The target is a DUF1934 family protein from Halanaerobiaceae. Its site spans beta strands and their connecting loops, mixing aromatic patches with acidic and other polar side chains.

Target sequence: MSRKIELTIKSCQKYPDDGRVEEINSSTEGLIYRKNRLHYLVYNDYSAGLSGVRTTIKIDQACERVLIIRAKPYEYQQTFVNGKKEKGSYQTNYGRIKTAVLTEELKIDLRDKKGSILIDYKLYFNGQYTSRNNLLINWV

Starting nanobody: QVQLVESGGGLVQPRGSLRLSCAASGFTLSNYISSWYRQAPGKEREMVSTIWFSTGGTNYSDSVKGRFTISRDNAKNTVYLHMNSLKPEDTAVYYCNAANPYINPWGQGTQVTVSS

The two are predicted to dock like this:
Amino acid sequence: MSRKIELTIKSCQKYPDDGRVEEINSSTEGLIYRKNRLHYLVYNDYSAGLSGVRTTIKIDQACERVLIIRAKPYEYQQTFVNGKKEKGSYQTNYGRIKTAVLTEELKIDLRDKKGSILIDYKLYFNGQYTSRNNLLINWV
Amino acid sequence: QVQLVESGGGLVQPRGSLRLSCAASGFTLSNYISSWYRQAPGKEREMVSTIWFSTGGTNYSDSVKGRFTISRDNAKNTVYLHMNSLKPEDTAVYYCNAANPYINPWGQGTQVTVSS
């Protein structure tokens, strides 16, 4: 059984030179459903240059792991586990880029009519720290 | 607003030189993979050059290697394409692209025309 939801997504990036905070916001319609005791959020991503590509957010049963998957042509795959460094990747027009994230805080609130995911993490490319990121996903 | 704006295109003679600029606003280019693409009339858009964020590493298509140089000025939040030894085959609209996990913006393009 699925339910229509309204998602808001706020992504904030802070870069090592301390001078700048970059904020990217979006809102979209989507679906939430439960399958095999996991929660799934599904929506189309209209952020700059993504052209409505389908994105799935999977929350494990224990609410300790979040997986974000974006479909072709702008594939993205990243796991977030509190206190853990996890490899991921994303597709660019140049090619596929391999990443790692160190999740420093993962908070998940699942309620009957709404919910939220907060992920505070460090992003790495080729072993080099790139940015401190805060991702906030809310739905109703 | 997230935006990329190209500039520096124009008409140039064969074997001439030109510098394209791509200025970013709303985000910091040094944390993105930045690329130049071009599209000639009747052709598919093709990669020209790419610059990596962390090390400044670069890649070039075979057709421009040795003639074009990509660079980035982090203080100006701008990526450049330095084009030397220009040929009529380089005539195209040149586009700037940047990408990270969350966004993949494009500029509107700047026309480069190499006369015969």

Numbering runs sequentially along each chain, with no antibody scheme. Residues belong to the binder unless called the target's. Each trial modifies the incumbent, the best design so far. All structures and binding outcomes are computed, and only experiments could confirm them.

## Trial 1: S35V and S54M

Problem: Do S35V and S54M favour binding or disfavour it?

Solution: Neither, the prediction suggests, so the starting design stays. Position 35 only grazes target Tyr94 as either serine or valine. Met54 trades a hydrogen bond to target Gln128 for packing against target Phe125. Meanwhile Phe53 loses that same partner, and Tyr32 and Tyr37 each lose a hydrogen bond. The new packing may offset these losses.

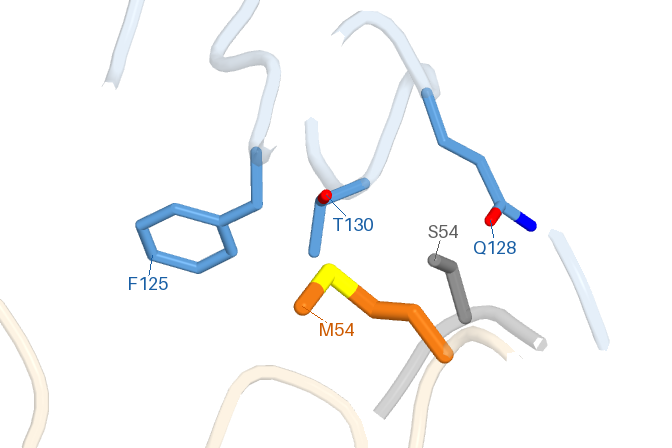
S54M near target Phe125, Gln128 and Thr130, with the old side chain gray, the new one orange and target residues blue. These views use one predicted model apiece and draw its polar contacts as dashes; the text goes by what most predictions agree on, which may be fewer bonds.

## Trial 2: F27W and I103L

Problem: Is F27W with I103L an upgrade over the incumbent?

Solution: No, it's a large predicted downgrade. Phe27 in CDR1 rests against target Glu22, and Ile103 in CDR3 against target Ile24. The variant cannot be placed reliably on the target; a larger ring or shifted branching may spoil the fit.

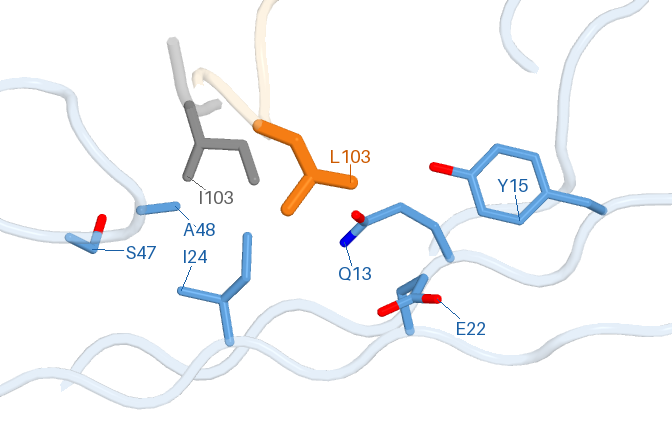
I103L near target Glu22, Ile24 and Ala48.

## Trial 3: G26Q and T50S

Problem: What binding outcome is expected from G26Q and T50S?

Solution: Likely impaired, with no dependable binding geometry. Gly26 hardly reaches target Glu22, while Thr50 packs against target Tyr94. Losing glycine's backbone freedom or threonine's methyl group could be responsible.

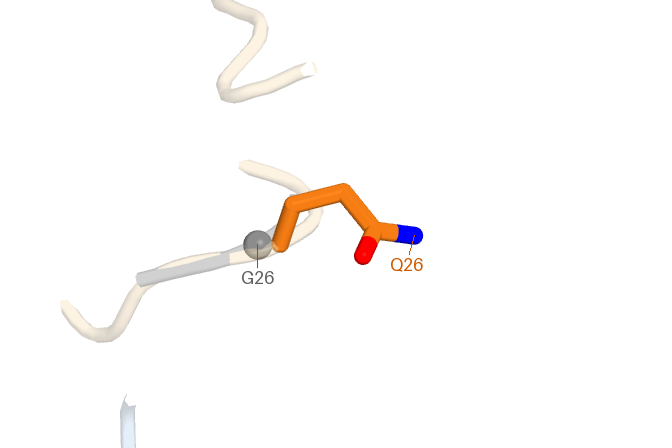
G26Q laid onto the incumbent's pose, with no target residue close enough to draw.

## Trial 4: Y102P and N104W

Problem: Do Y102P and N104W favour binding or disfavour it?

Solution: They strongly disfavour predicted binding. Tyr102 hydrogen-bonds to target Tyr121, while Asn104 bonds to target Asn93 and, backbone to backbone, target Ala48. Proline removes the phenol and constrains CDR3, and tryptophan may crowd a compact polar contact, though the variant's placement is uncertain.

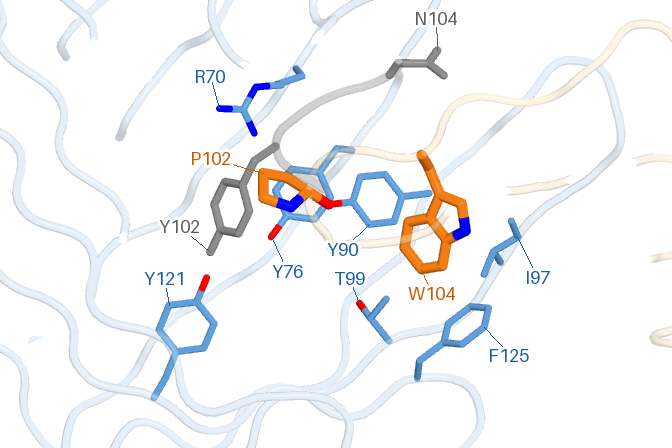
Y102P and N104W with target Arg70, Tyr76, Tyr90 and Tyr121.

## Trial 5: W52F and P105E

Problem: Are W52F and P105E an upgrade for binding?

Solution: No, the computed result is a steep downgrade, without a trustworthy complex. Trp52 lies against target Ile97, and Pro105 skims target Ala48 and Gly49. Phenylalanine offers less hydrophobic surface, while glutamate may loosen the end of CDR3.

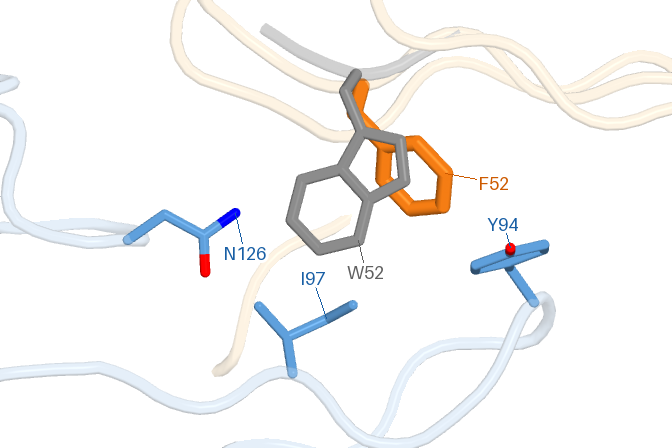
W52F laid onto the incumbent's pose, near target Tyr94, Ile97 and Asn126.

## Trial 6: Y32E and N97H

Problem: How is binding expected to fare with Y32E and N97H?

Solution: Likely much impaired, and no clear pose emerges. Tyr32 hydrogen-bonds to target Glu22, so glutamate here could replace that bond with charge repulsion. Asn97 only brushes target Asn93, but the larger histidine may also contribute.

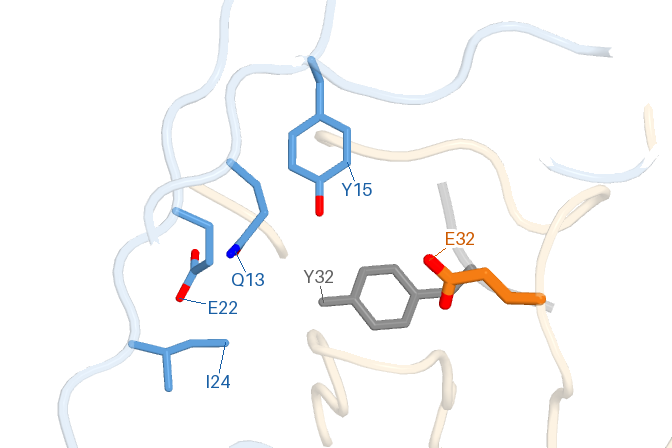
Y32E near target Gln13, Tyr15 and Glu22.

## Trial 7: S54Q and N100W

Problem: Do S54Q and N100W help binding or hinder it?

Solution: They are predicted to hinder it greatly. Ser54 bonds to target Gln128, and Asn100 has only glancing contact with target Gln13 and Tyr90. Both replacements need more room, but without a credible pose, crowding remains a guess.

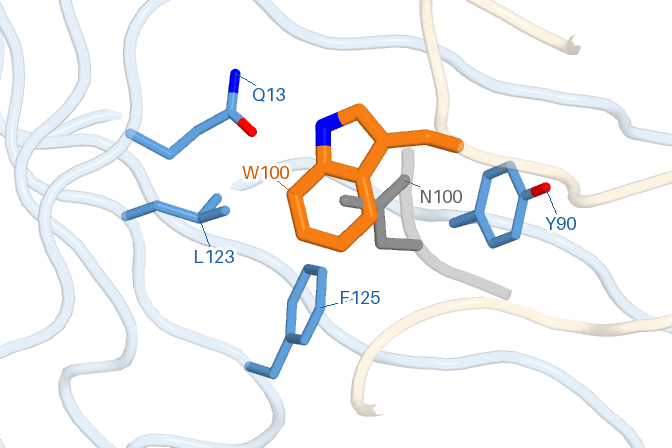
N100W near target Gln13, Tyr90, Leu123 and Phe125.

## Trial 8: I33P, S54F and Y102W

Problem: Do I33P, S54F and Y102W upgrade the incumbent?

Solution: No, they are a major modelled downgrade, leaving the orientation unresolved. Ile33 packs against target Tyr94 and Ile97, and proline may distort the backbone there. The other substitutions remove the hydroxyls of residues that bond to target Gln128 and Tyr121.

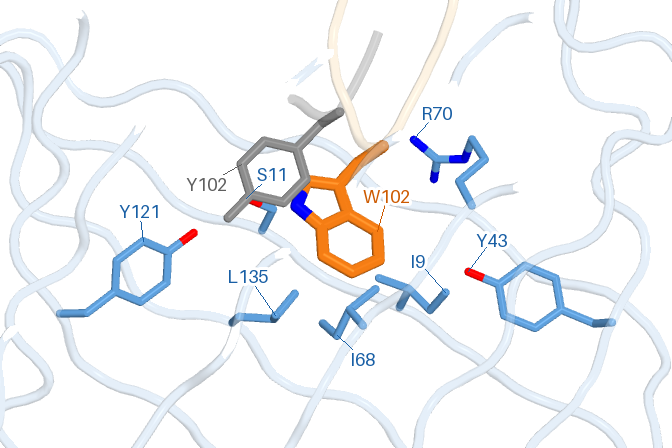
Y102W near target Ser11, Arg70 and Tyr121.

## Trial 9: N100S and P105A

Problem: What is the expected effect of N100S and P105A?

Solution: Binding is likely far weaker, with no reliable pose. Both original residues make only marginal target contact, so their contacts don't explain this. They may instead support the shape of CDR3.

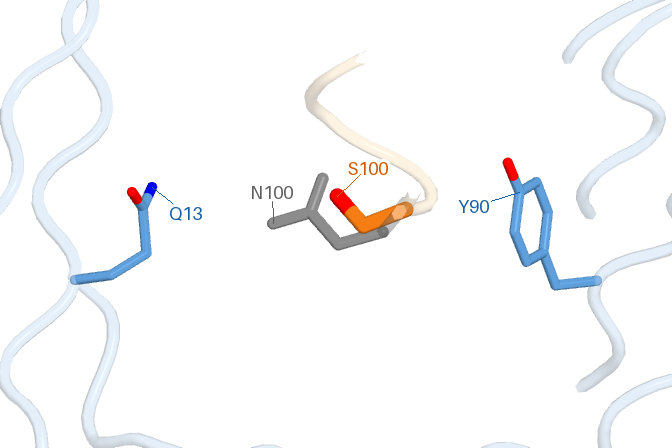
N100S near target Gln13 and Tyr90.

## Trial 10: F27L and N31H

Problem: Do F27L and N31H favour binding or disfavour it?

Solution: They strongly favour predicted binding, and both enter the new incumbent. Leu27 largely gives up phenylalanine's contact with target Glu22. Where Asn31 packs against target Tyr15 and Thr130, His31 packs against target Tyr15 and Arg20 and hydrogen-bonds to target Asp18. Its ring plausibly suits this patch by offering both a flat face and polar nitrogens.

Elsewhere, Thr28 gains packing against target Arg20, while Tyr102 adds packing against target Ile24 and a bond to target Asn133. Neither substitution can take sole credit.

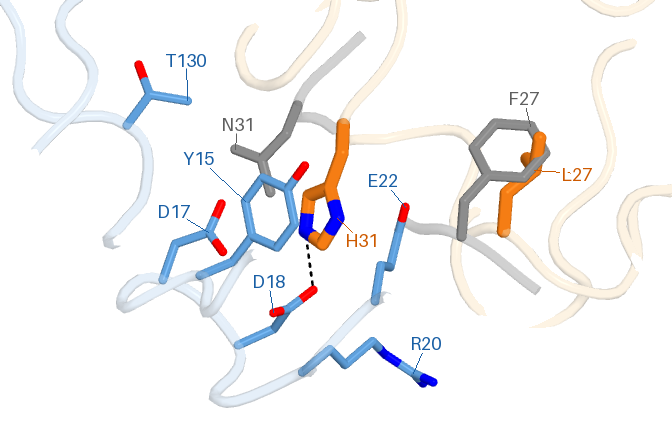
N31H and F27L near target Tyr15, Asp18, Arg20 and Glu22.

## Trial 11: F53R, N100Y and N104L

Problem: Are F53R, N100Y and N104L an upgrade over the new incumbent?

Solution: No, they are a severe predicted downgrade, with no convincing placement. Arginine puts charge where Phe53 meets target Phe125, and leucine's side chain cannot reproduce Asn104's bond to target Asn93. Tyrosine adds bulk where Asn100 grazes target Tyr15 and Tyr90. Any of these could matter.

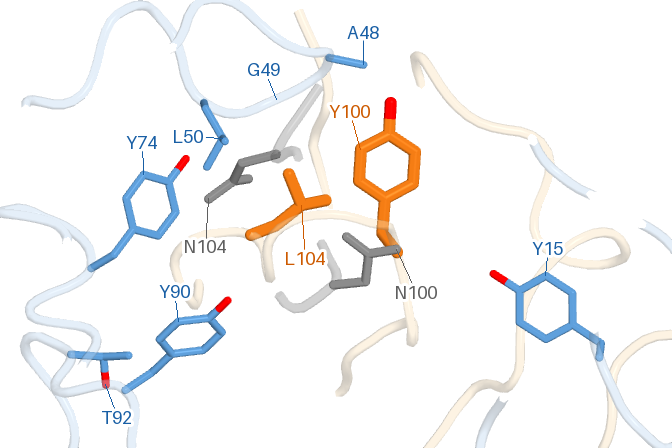
N104L and N100Y near target Tyr15, Ala48, Tyr74 and Tyr90.

## Trial 12: H31N and Y102F

Problem: How should H31N with Y102F compare with the incumbent?

Solution: Binding is likely impaired. Restoring Asn31 keeps contact with target Tyr15 but loses target Arg20 and Asp18. Phe102 lacks the hydroxyl for bonding to target Tyr121 and Asn133, and its packing against target Gln13 and Ile24 fades. These unreplaced contacts may together explain the decline.

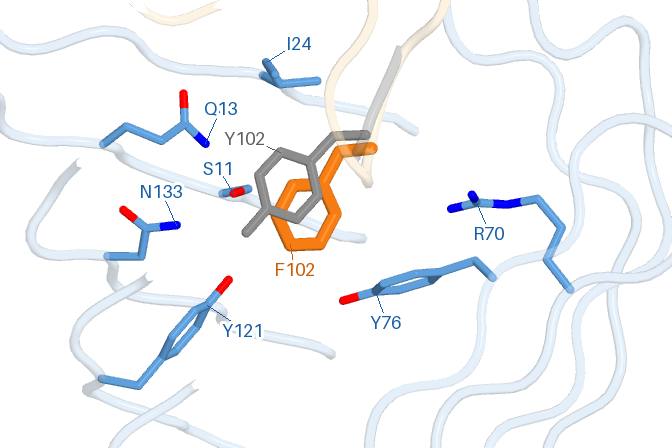
Y102F near target Gln13, Ile24, Tyr121 and Asn133.

## Trial 13: S30R, S54L and Y102F

Problem: Do S30R, S54L and Y102F favour binding or disfavour it?

Solution: They favour it in the prediction, and all three carry forward. Ser30 scarcely reaches target Asp18, whereas the long, positive Arg30 forms salt bridges with target Asp17 and Asp18. Ser54 has no steady partner in the incumbent, but Leu54 packs against target Gln128. Phe102 again loses tyrosine's bonds, yet here packs against target Gln13, Ile24 and Leu123.

Tyr37 swaps its bonds to the target backbone for one to target Asn93, Met47 meets target Tyr94, and Asn100's backbone bonds to target Tyr90, while Ala99 leaves target Thr92. Since Y102F appears in both a loss and a gain, it may simply be tolerated in this company.

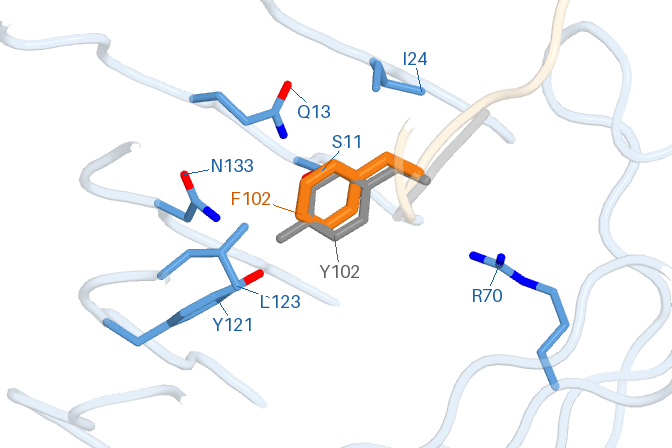
Y102F near target Gln13, Ile24 and Leu123.

## Trial 14: H31T and P101V

Problem: Is H31T with P101V an upgrade?

Solution: No, it's a large computed downgrade. Thr31 retains contact with target Tyr15 but drops the bond to target Asp18. Val101 keeps proline's backbone bond to target Arg70 and its packing against target Tyr76 and Tyr90, but loses target Phe125. The recent gains at Met47, Asn100 and Phe102 also vanish, although Asn59 picks up target Tyr94 and Phe102 target Ser11. Proline's rigidity may help organise CDR3.

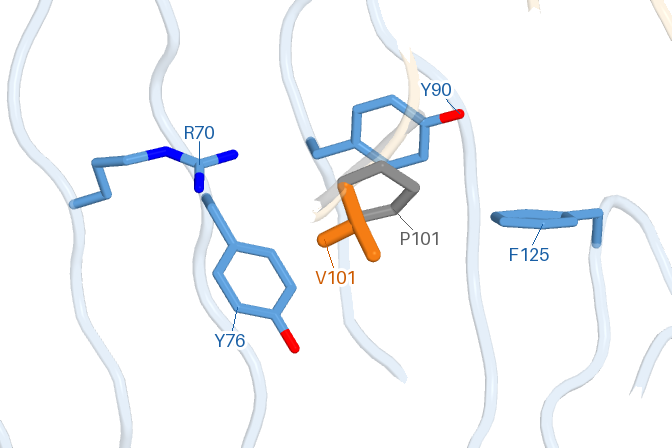
P101V near target Arg70, Tyr76, Tyr90 and Phe125.

## Trial 15: T55D and I103R

Problem: What binding outcome is expected from T55D and I103R?

Solution: Likely improved, and both are kept. Arg103 preserves isoleucine's packing against target Ile24 and Ala48, adding a salt bridge to target Glu22 and a hydrogen bond to target Glu23's backbone. A hydrocarbon stem with a charged tip seems well suited here. Thr55 has no stable contact and Asp55 only brushes target Tyr94, so its share is unclear.

Ser35, Met47 and Thr50 also gain contacts with target Asn93. Packing is lost between Met47 and target Tyr94, Phe102 and target Ile24, and Asn104 and target Gly49.

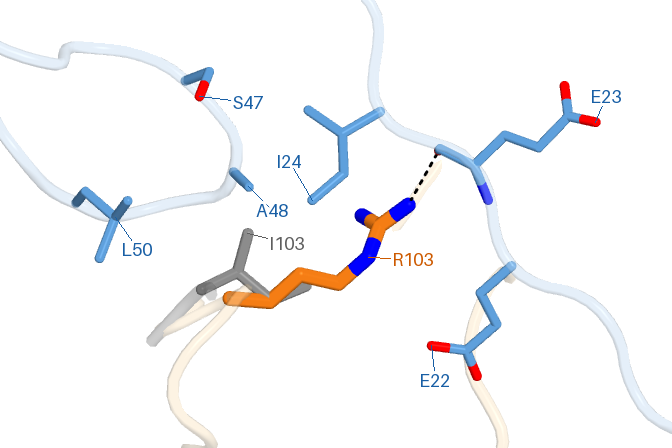
I103R near target Glu22, Glu23, Ile24 and Ala48.

## What this target wants

The best design carries F27L, S30R, N31H, S54L, T55D, Y102F and I103R. Its predicted binding is far better than the starting nanobody's, with a confidently modelled interface.

Final sequence: QVQLVESGGGLVQPRGSLRLSCAASGLTLRHYISSWYRQAPGKEREMVSTIWFLDGGTNYSDSVKGRFTISRDNAKNTVYLHMNSLKPEDTAVYYCNAANPFRNPWGQGTQVTVSS

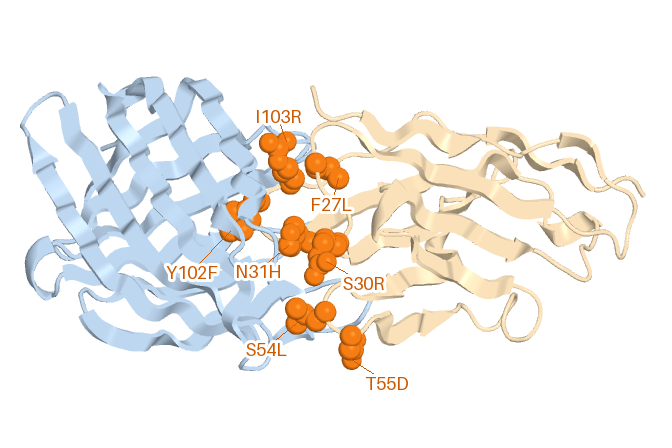
The final complex, with the target pale blue, the binder pale orange and substituted side chains as orange spheres.

The predictions favour positive or hydrogen-bonding side chains facing the target's acids: Arg30 at target Asp17 and Asp18, His31 at target Asp18 and beside target Tyr15, and Tyr32 and Arg103 at target Glu22.

They also favour rings against hydrophobic surfaces: Trp52 on target Tyr94 and Ile97, Phe53 on target Phe125, Pro101 among target Tyr76, Tyr90 and Phe125, and Phe102 beside target Leu123. Leu54 adds packing against target Gln128. Hydroxyl-bearing Ser35, Tyr37 and Thr50 bond to target Asn93, while Asn104 pairs its backbone with target Ala48.

Substitutions always come in groups here, so individual preferences remain inferences. Still, the predictions argue against an acid at 32, a smaller polar residue at 31, and replacing Trp52, Phe53, Asn100, Pro101, Asn104 or Pro105, even where direct contact looks slight.